Interviewer: The surface at issue is a mostly greasy patch on a bacterial nucleotidyltransferase domain protein, with charged and polar residues around its rim. The binder is a nanobody, numbered straight along its chain.
Target sequence: MVESCATKTRTARRWPLIGRRLPPDVSAALKDLKGALSRLYGERLRGVYLYGSYARGDYTADSDVDVLIVLEGPVRPGEEIGRYNDIVSDICLKYDLLISTLPVAEETFQKGPRSFFEPVRREAVLL
Starting nanobody: EVQLVESGGGLVQAGGSLRLSCVASGITFGKLNMAWYRQPPGNERDWVATILNSLIDYADSVKGRFTVSRDNAKNTLYLQMNSLEPEDTATYYCWDVTDDIWGQGTLVTVSS

Folding the sequences together gives this model.
Amino acid sequence: MVESCATKTRTARRWPLIGRRLPPDVSAALKDLKGALSRLYGERLRGVYLYGSYARGDYTADSDVDVLIVLEGPVRPGEEIGRYNDIVSDICLKYDLLISTLPVAEETFQKGPRSFFEPVRREAVLL
Amino acid sequence: EVQLVESGGGLVQAGGSLRLSCVASGITFGKLNMAWYRQPPGNERDWVATILNSLIDYADSVKGRFTVSRDNAKNTLYLQMNSLEPEDTATYYCWDVTDDIWGQGTLVTVSS
Repeated sequence: MVESCATKTRTARRWPLIGRRLPPDVSAALKDLKGALSRLYGERLRGVYLYGSYARGDYTADSDVDVLIVLEGPVRPGEEIGRYNDIVSDICLKYDLLISTLPVAEETFQKGPRSFFEPVRREAVLL
Repeated sequence: EVQLVESGGGLVQAGGSLRLSCVASGITFGKLNMAWYRQPPGNERDWVATILNSLIDYADSVKGRFTVSRDNAKNTLYLQMNSLEPEDTATYYCWDVTDDIWGQGTLVTVSS
């Protein structure tokens, strides 16, 4: 498994890929979101992933921007959403976007029920 | 607390169709982020399909025959199963990723 090589899982999907394929307002919103989440969580933030139609490029005007927030340690989604909800709401308002988030524990993302996150891992873009 | 109740299972002949429902209670979000799994007799639980915000995907063995959908207003996840084969015989479970909760399952038996 190539995951034993610390950096190779992110080479093809690293920053600044977001600026090349996304509408400018979406790209700016995701940059603001990543920055704000990094300040809020520090080292506990293990990754922020774009997935869904915006990652695939088949979005429409009604599509949400789908974001997975991977955190170290146990995650209680209601608590984490409560911590960052104002950040997400402010960004959605600023850019006139709908951002759908899901906070998940790193262990669950890596080792959760067989195959559940495989579709996400195949299409997701690390922000 | 989130609770999941599957229904719609039963006995069906090969080539037939069934629609399974998974009703969720205690959900505070407008969207369900869930999966269908199945456990064939004497085997481990296998992944069938995922619905996660705008992402929908299927196991290769059911692709083209099964369709997952959701009705967020009714807090219900559906699995439409067409062209059923005896190999589809299993107890079907829904799983909620947010709360890591399983339903109790609904049995599907496909006779030849």
What does the patch offer?

Designer: The target's F116, F117, P119 and V120 give it a hydrophobic helix. Nearby are P77 and I81 on another helix, L102 on a strand, and Y51 in a loop. D64, D66, R76 and E123 supply charge. No laboratory binding data support anything here: structures and outcomes alike are computed. The starting design, our first incumbent, has no reliable modelled placement, so its contacts can't be read.

Interviewer: Begin with F29Y/A35L/L52Y, two replacements in CDR1 and one in CDR2. In the model, does the mutant tighten or loosen the complex?

Designer: It is predicted to loosen it, so the incumbent stays. Neither version has a dependable placement, so no contact explains the result.

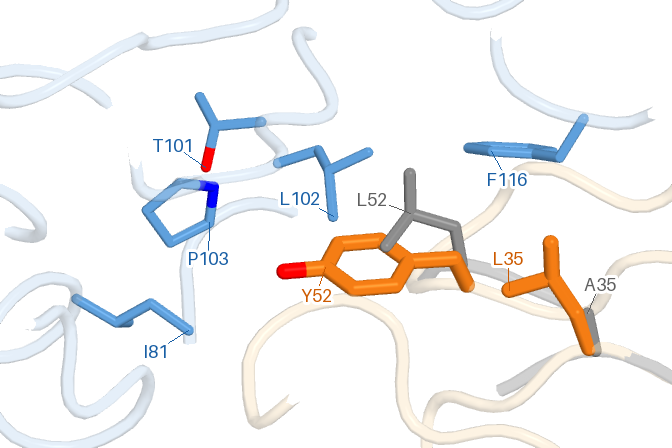
Close-up of L52Y and A35L near the target's I81, T101, L102, P103 and F116, with the old side chains gray, the new ones orange and the target's residues blue. Only one of the repeated predictions is pictured each time, with dashes for its possible hydrogen bonds; some don't hold up in repeat predictions, and the text doesn't count them.

Interviewer: Next is K31N alone, in CDR1, trading a long positive side chain for a short neutral one. Is it worse at binding than the incumbent?

Designer: Yes, worse, by prediction, and it is dropped. Again the placement is too uncertain on both sides to say what K31 does or what N31 fails to do.

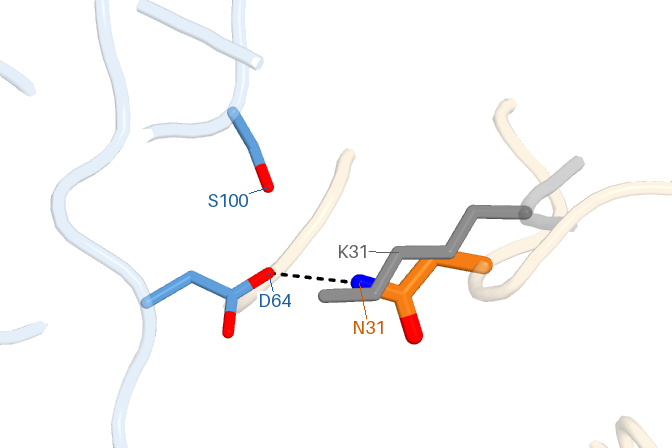
Close-up of K31N near the target's D64 and S100.

Interviewer: True or false: T98H, a single replacement in CDR3, boosts the predicted affinity.

Designer: True, and by a large margin; T98H becomes the incumbent. The model now places the binder with confidence, and H98 rests against the target's P77. T98 has no readable contact for comparison. A plausible reason is that histidine's larger, aromatic ring offers more surface to a proline than threonine does.

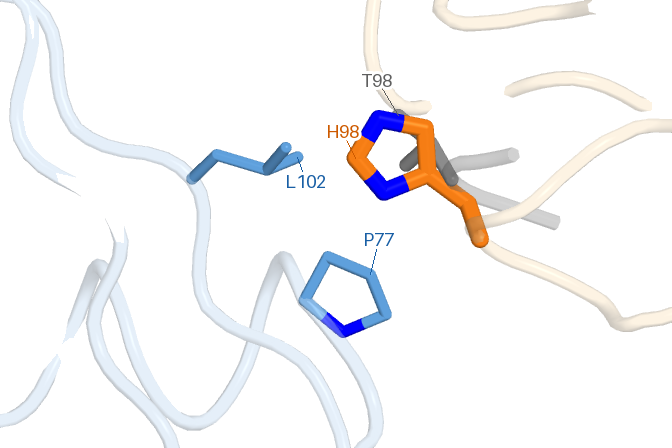
Close-up of T98H near the target's P77 and L102.

Interviewer: Now N33D in CDR1, L52S and D57R in CDR2, and V97I in CDR3. Does this mutant outperform the incumbent?

Designer: No, it is predicted to underperform badly, and the incumbent holds. Before the change, N33 touches the target's L102, L52 nestles among L102, F116 and F117, V97 meets F116 and F117, and D57 sits on P119 with a salt bridge to R122. The mutant has no dependable placement. D57R probably hurts by setting positive charge near positive R122, though four replacements share the blame.

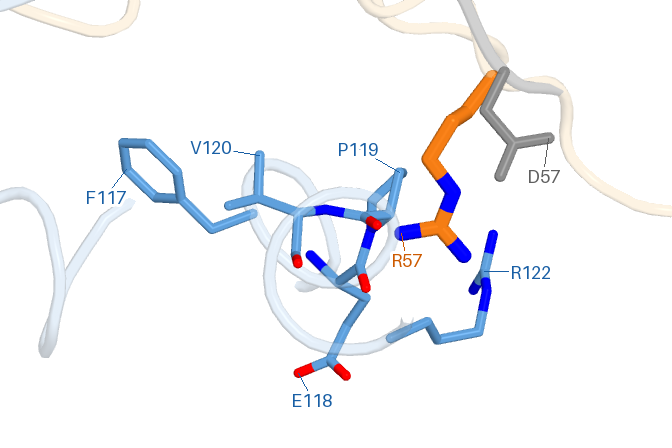
Close-up of D57R near the target's F117, E118, P119, V120 and R122.

Interviewer: F29Y in CDR1 comes with L52D and D57T in CDR2. Tighter or looser?

Designer: Much looser, the model says, so this one goes no further. In the incumbent, F29 lies against the target's P77 and I81, L52 fills its spot by L102, F116 and F117, and D57 holds P119 and R122. None of that can be read in the mutant. L52D likely matters, since a charged side chain suits a greasy pocket poorly, but the trial doesn't isolate it.

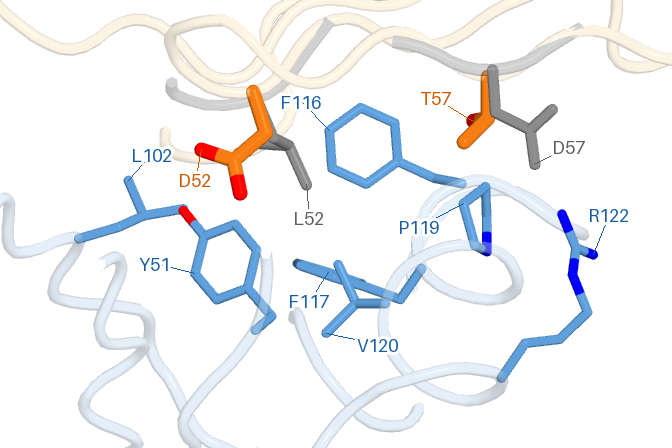
Close-up of L52D and D57T near the target's Y51, L102, F116, F117, P119, V120 and R122.

Interviewer: Take M34L in CDR1 with T50S, L52F and S54D in CDR2. Is the mutant worse than the incumbent?

Designer: Yes, far worse in the prediction; the incumbent remains. M34 only grazes the target's F116, while T50 touches F116 and hydrogen-bonds to its backbone. L52 keeps its greasy contacts, and S54 hydrogen-bonds to D66. The mutant's placement is unreliable. One likely problem is S54D, which brings a negative charge towards negative D66.

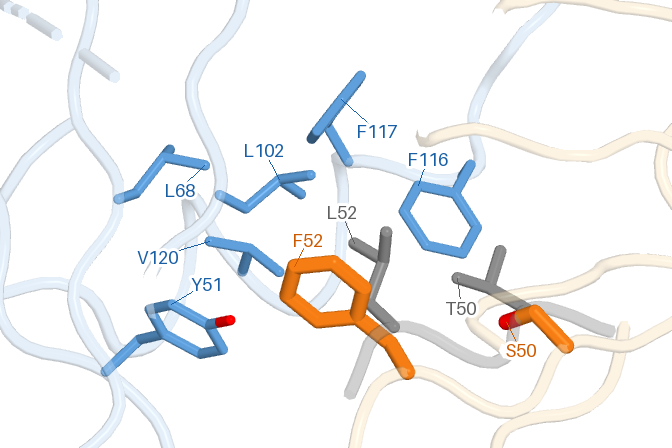
Close-up of L52F and T50S near the target's Y51, L68, L102, F116, F117 and V120.

Interviewer: True or false: N33G, alone in CDR1, raises the predicted affinity.

Designer: False; it goes down, and N33 is kept. N33 touches the target's L102, whereas G33 just brushes F116. Binder L55 picks up a contact with E123, which doesn't appear to compensate. The simplest inference is that glycine, with no side chain, gives up contact surface.

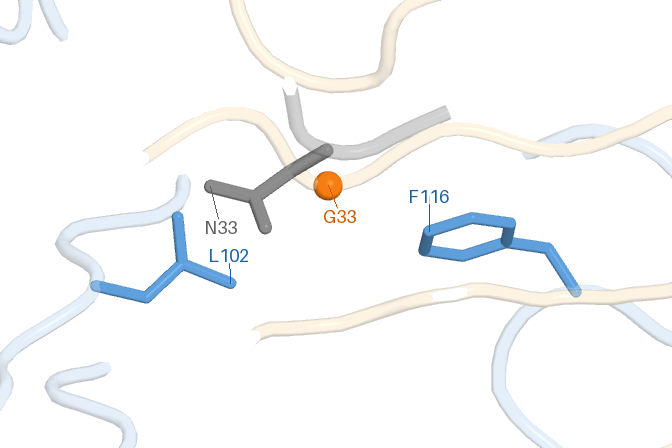
Close-up of N33G near the target's L102 and F116.

Interviewer: N33F in CDR1, L55Y and D57Y in CDR2, H98D in CDR3. Does it outperform?

Designer: No, it is expected to fall far short, and the incumbent stands. There, N33 meets the target's L102, L55 covers Y51, P119 and V120, D57 holds P119 and R122, and H98 rests on P77. The mutant loses its dependable placement. H98D may contribute, because a small charged group replaces a ring lying on proline, but the four can't be separated.

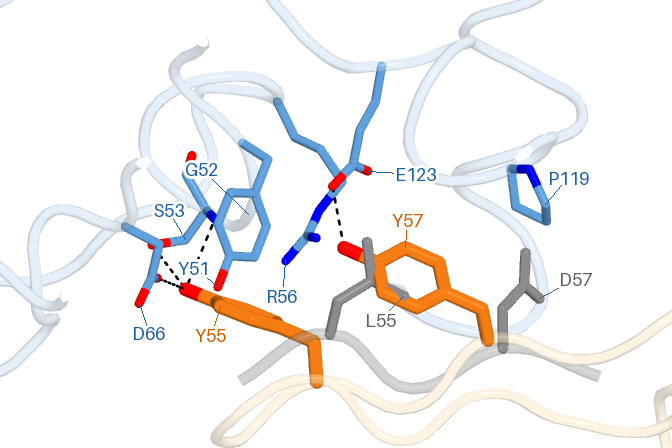
Close-up of L55Y and D57Y near the target's Y51, G52, S53, R56, D66, P119 and E123.

Interviewer: L55Y and D57A in CDR2, with D100E in CDR3. Tighter or looser?

Designer: Much tighter, by prediction, and this triple mutant becomes the incumbent. Y55 covers the target's Y51, G52 and V120, giving up P119. A57 keeps P119 but loses the salt bridge to R122. D100 only skims T108, while E100 touches it and hydrogen-bonds to it, probably because glutamate is longer. There are costs: L52 leaves F117, N53 loses a hydrogen bond to Y51, and S54 loses one to D66. Which replacement earns the gain is unresolved.

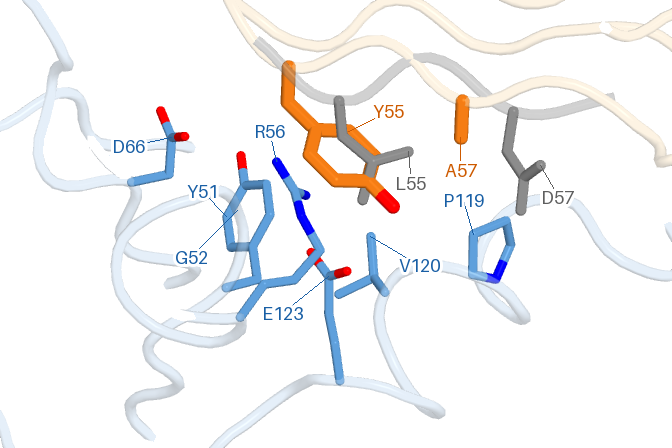
Close-up of L55Y and D57A near the target's Y51, G52, R56, D66, P119, V120 and E123.

Interviewer: F29Y, L32Y and N33G in CDR1, plus I56T in CDR2. Is this mutant worse than the incumbent?

Designer: No, it's predicted to be better, and it takes over as incumbent. Y29 trades G78 and I81 for the target's R76 while keeping P77. L32 has no steady contact, but Y32 covers P77 and I81, perhaps because its ring is larger. G33 gives up L102 for a light touch on F116, and position 56 stays out of contact. Elsewhere, T50 regains its bond to F116's backbone, L52 reaches Y51, and N53 swaps packing against S100 for a hydrogen bond. E100 keeps its hydrogen bond to T108 but loses the packing. N33G loses alone, yet sits in a winning group here.

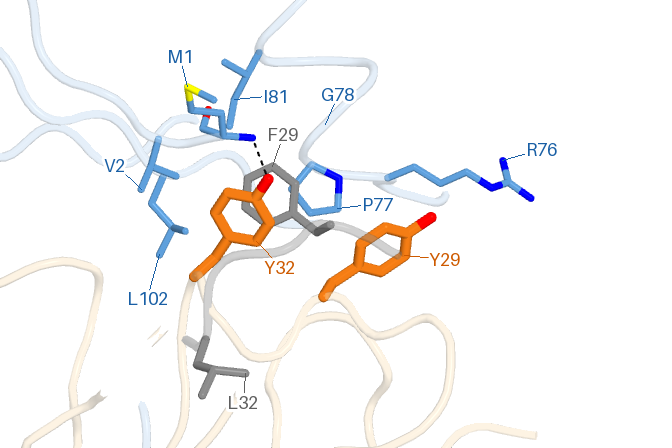
Close-up of F29Y and L32Y near the target's M1, V2, R76, P77, G78, I81 and L102.

Interviewer: True or false: L52F/N53A/Y55R in CDR2 with H98M in CDR3 boosts affinity.

Designer: False; predicted affinity drops sharply, and the incumbent stays. It has L52 against the target's Y51, L102 and F116, and N53 hydrogen-bonded to S100 and T101's backbone. Y55 bonds to E123 as well as covering Y51, G52 and V120, and H98 touches P77 and L102 while bonding to P103's backbone. The mutant has no trustworthy placement. N53A is a likely contributor, since alanine's side chain can't hydrogen-bond.

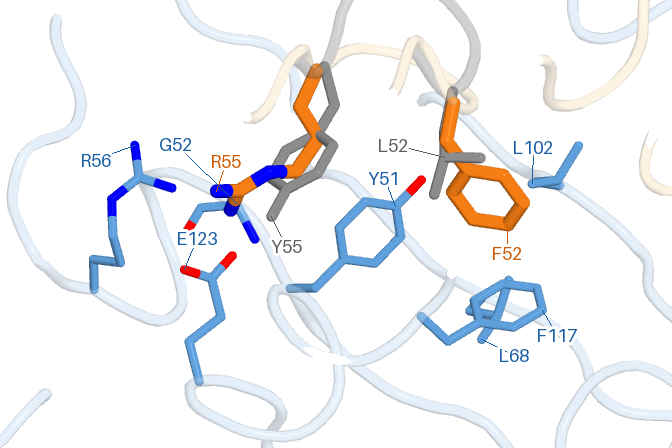
Close-up of Y55R and L52F near the target's Y51, G52, R56, L68, L102, F117 and E123.

Interviewer: Y32L in CDR1, with L52I, N53T and S54T in CDR2. Does it outperform?

Designer: No, the model has it underperforming, so it is set aside. L32 leaves the target's P77 and I81 for L102. I52 keeps all of L52's contacts. T53 merely skims D66 and S100, losing N53's hydrogen bonds, while T54 gains one to D64. Framework residue Y37 swaps bonds to the backbones of P113 and R114 for one to S115, Y29 leaves R76, and E100 regains packing on T108. The lost polar contacts at position 53 may outweigh the gains.

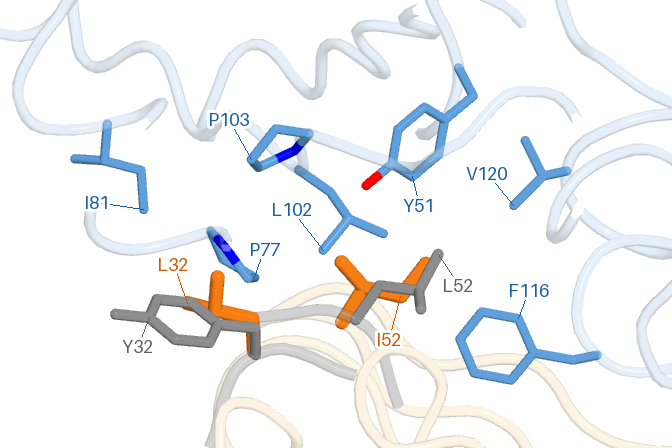
Close-up of L52I and Y32L near the target's Y51, P77, I81, L102, P103, F116 and V120.

Interviewer: Y29I and Y32M in CDR1, L52W in CDR2, H98F in CDR3. Tighter or looser?

Designer: Far looser, as modelled; the incumbent survives. I29 and M32 hold nothing steadily, so the tyrosines' contacts with the target's R76, P77 and I81 vanish. W52 keeps its neighbours and adds a hydrogen bond to Y51. F98 touches P77, I81 and L102 but loses the bond to P103's backbone, which phenylalanine's side chain can't make. W47 gains F116, while Y37 loses P113 and its bond to R114's backbone. The losses probably dominate.

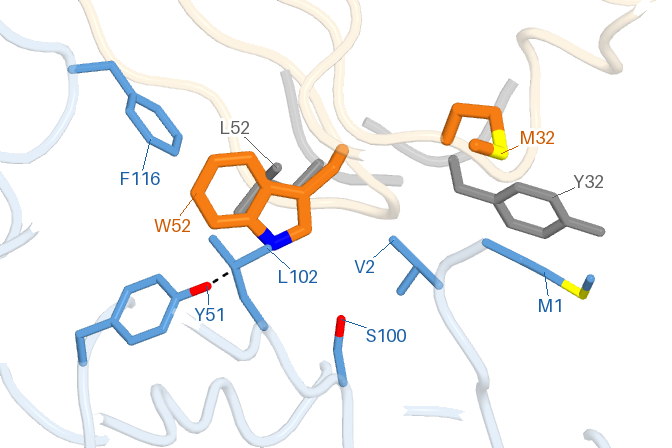
Close-up of L52W and Y32M near the target's M1, V2, Y51, S100, L102 and F116.

Interviewer: Y32L in CDR1, with H98F and E100D in CDR3. Worse than the incumbent?

Designer: Yes, far worse by prediction, and it isn't kept. L32 holds the target's P77 and I81 and adds L102. F98 holds P77 and L102 and adds V104, but drops the hydrogen bond to P103. D100 loses T108 altogether, plausibly because aspartate is shorter. Y55 gains E123, while Y29 leaves R76 and Y37 leaves P113. More greasy contact doesn't seem to repay the lost polar bonds.

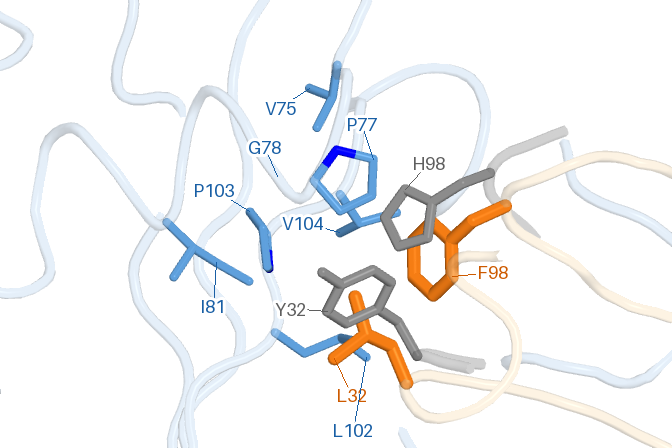
Close-up of H98F and Y32L near the target's V75, P77, G78, I81, L102, P103 and V104.

Interviewer: True or false: K31L/Y32L in CDR1, A57D in CDR2 and H98N in CDR3 together raise affinity.

Designer: False; a large predicted drop, so the incumbent is unchanged. Position 31 has no steady contact either way. L32 swaps the target's P77 and I81 for L102. D57 stays on P119 and restores the salt bridge to R122. N98 keeps P77 and the bond to P103's backbone but loses L102, perhaps because asparagine is smaller. S54 bonds to D66 and E100 packs against T108, but Y29 loses R76, Y55 its bond to E123, and N53 has packing in place of its bond to S100. The salt bridge doesn't rescue the group.

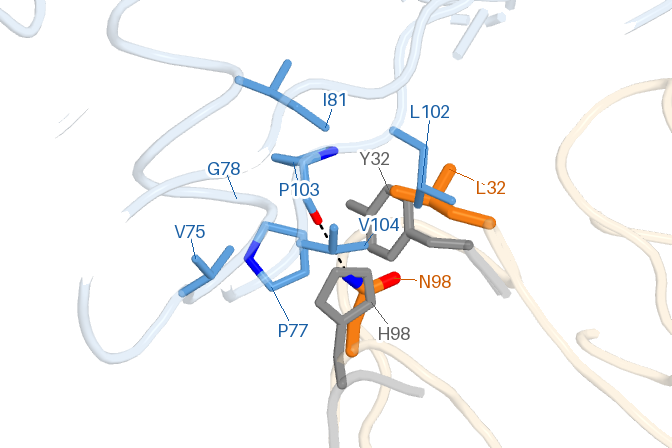
Close-up of H98N and Y32L near the target's V75, P77, G78, I81, L102, P103 and V104.

Interviewer: Y32G in CDR1, L52I in CDR2, W95F in CDR3. Does this one outperform?

Designer: No, it is expected to underperform, and the incumbent stays. G32 just brushes the target's L102, I52 loses Y51, and F95 keeps W95's contacts with P113 and F116. Y29 drops R76 and P77, and Y37 drops its packing on P113. N53 gains packing on S100, and S54 a bond to D64. Removing the whole side chain at position 32 is a reasonable suspect.

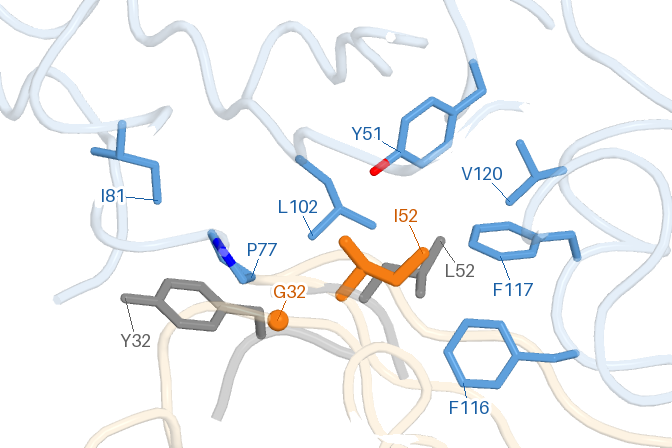
Close-up of L52I and Y32G near the target's Y51, P77, I81, L102, F116, F117 and V120.

Interviewer: G33V in CDR1, with L52V and N53F in CDR2. Tighter or looser?

Designer: Much looser in the model, so the incumbent stands. V33 gains the target's L102 and F116, but V52 keeps only L102, consistent with valine being smaller. F53 moves to E3 and loses the bonds to S100 and T101's backbone. Y37's bonds to P113 and R114 and T50's to F116, all to backbone, go too.

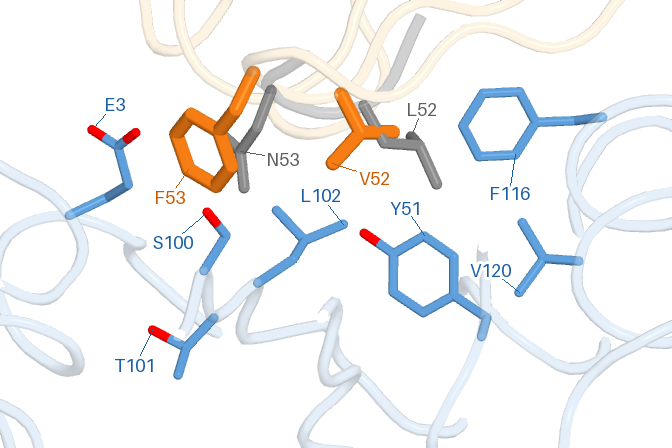
Close-up of L52V and N53F near the target's E3, Y51, S100, T101, L102, F116 and V120.

Interviewer: Which design finishes on top?

Designer: The one carrying F29Y/L32Y/N33G/I56T on top of L55Y/D57A/D100E and T98H. It is predicted to be far better than the start, with a confident modelled interface.
Final nanobody: EVQLVESGGGLVQAGGSLRLSCVASGITYGKYGMAWYRQPPGNERDWVATILNSYTAYADSVKGRFTVSRDNAKNTLYLQMNSLEPEDTATYYCWDVHDEIWGQGTLVTVSS

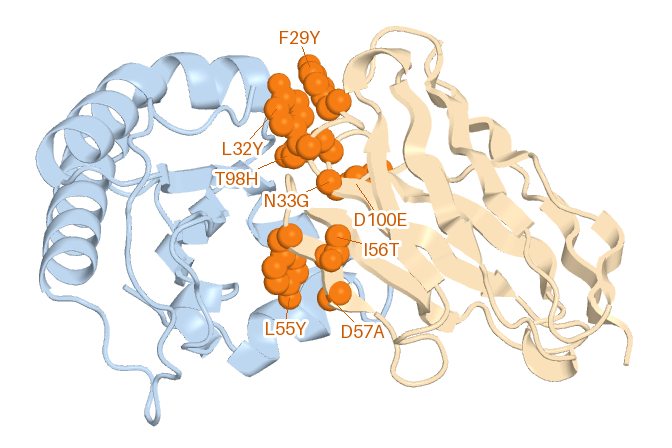
The whole final complex, with the target pale blue, the binder pale orange and the side chains that differ from the start shown as orange spheres.

Interviewer: So what does this target want from a binder?

Designer: The predictions favor a greasy centre with polar anchors around it. Binder L52 serves the centre, by the target's Y51, L102 and F116; every mutant that changes it loses, though never on its own. Charge there looks especially unwise. H98 has the clearest support, since T98H wins alone: a ring for P77 and L102 that can also bond to P103's backbone. D, M, F and N there all appear in losing groups.

N53 calls for a side chain that hydrogen-bonds to S100 and T101's backbone; A, T and F all sit in losers. Y32 favors an aromatic ring over P77 and I81, and L, M and G fare worse in company. Y55 and E100 suit Y51 and T108, while A57 suffices against P119, with the salt bridge to R122 apparently dispensable. Keep T50 and Y37 for their backbone bonds. G33 is context-dependent: it loses alone and wins in a group. Above all, avoid adding negative charge near D66, or buying greasy contact at the price of polar anchors.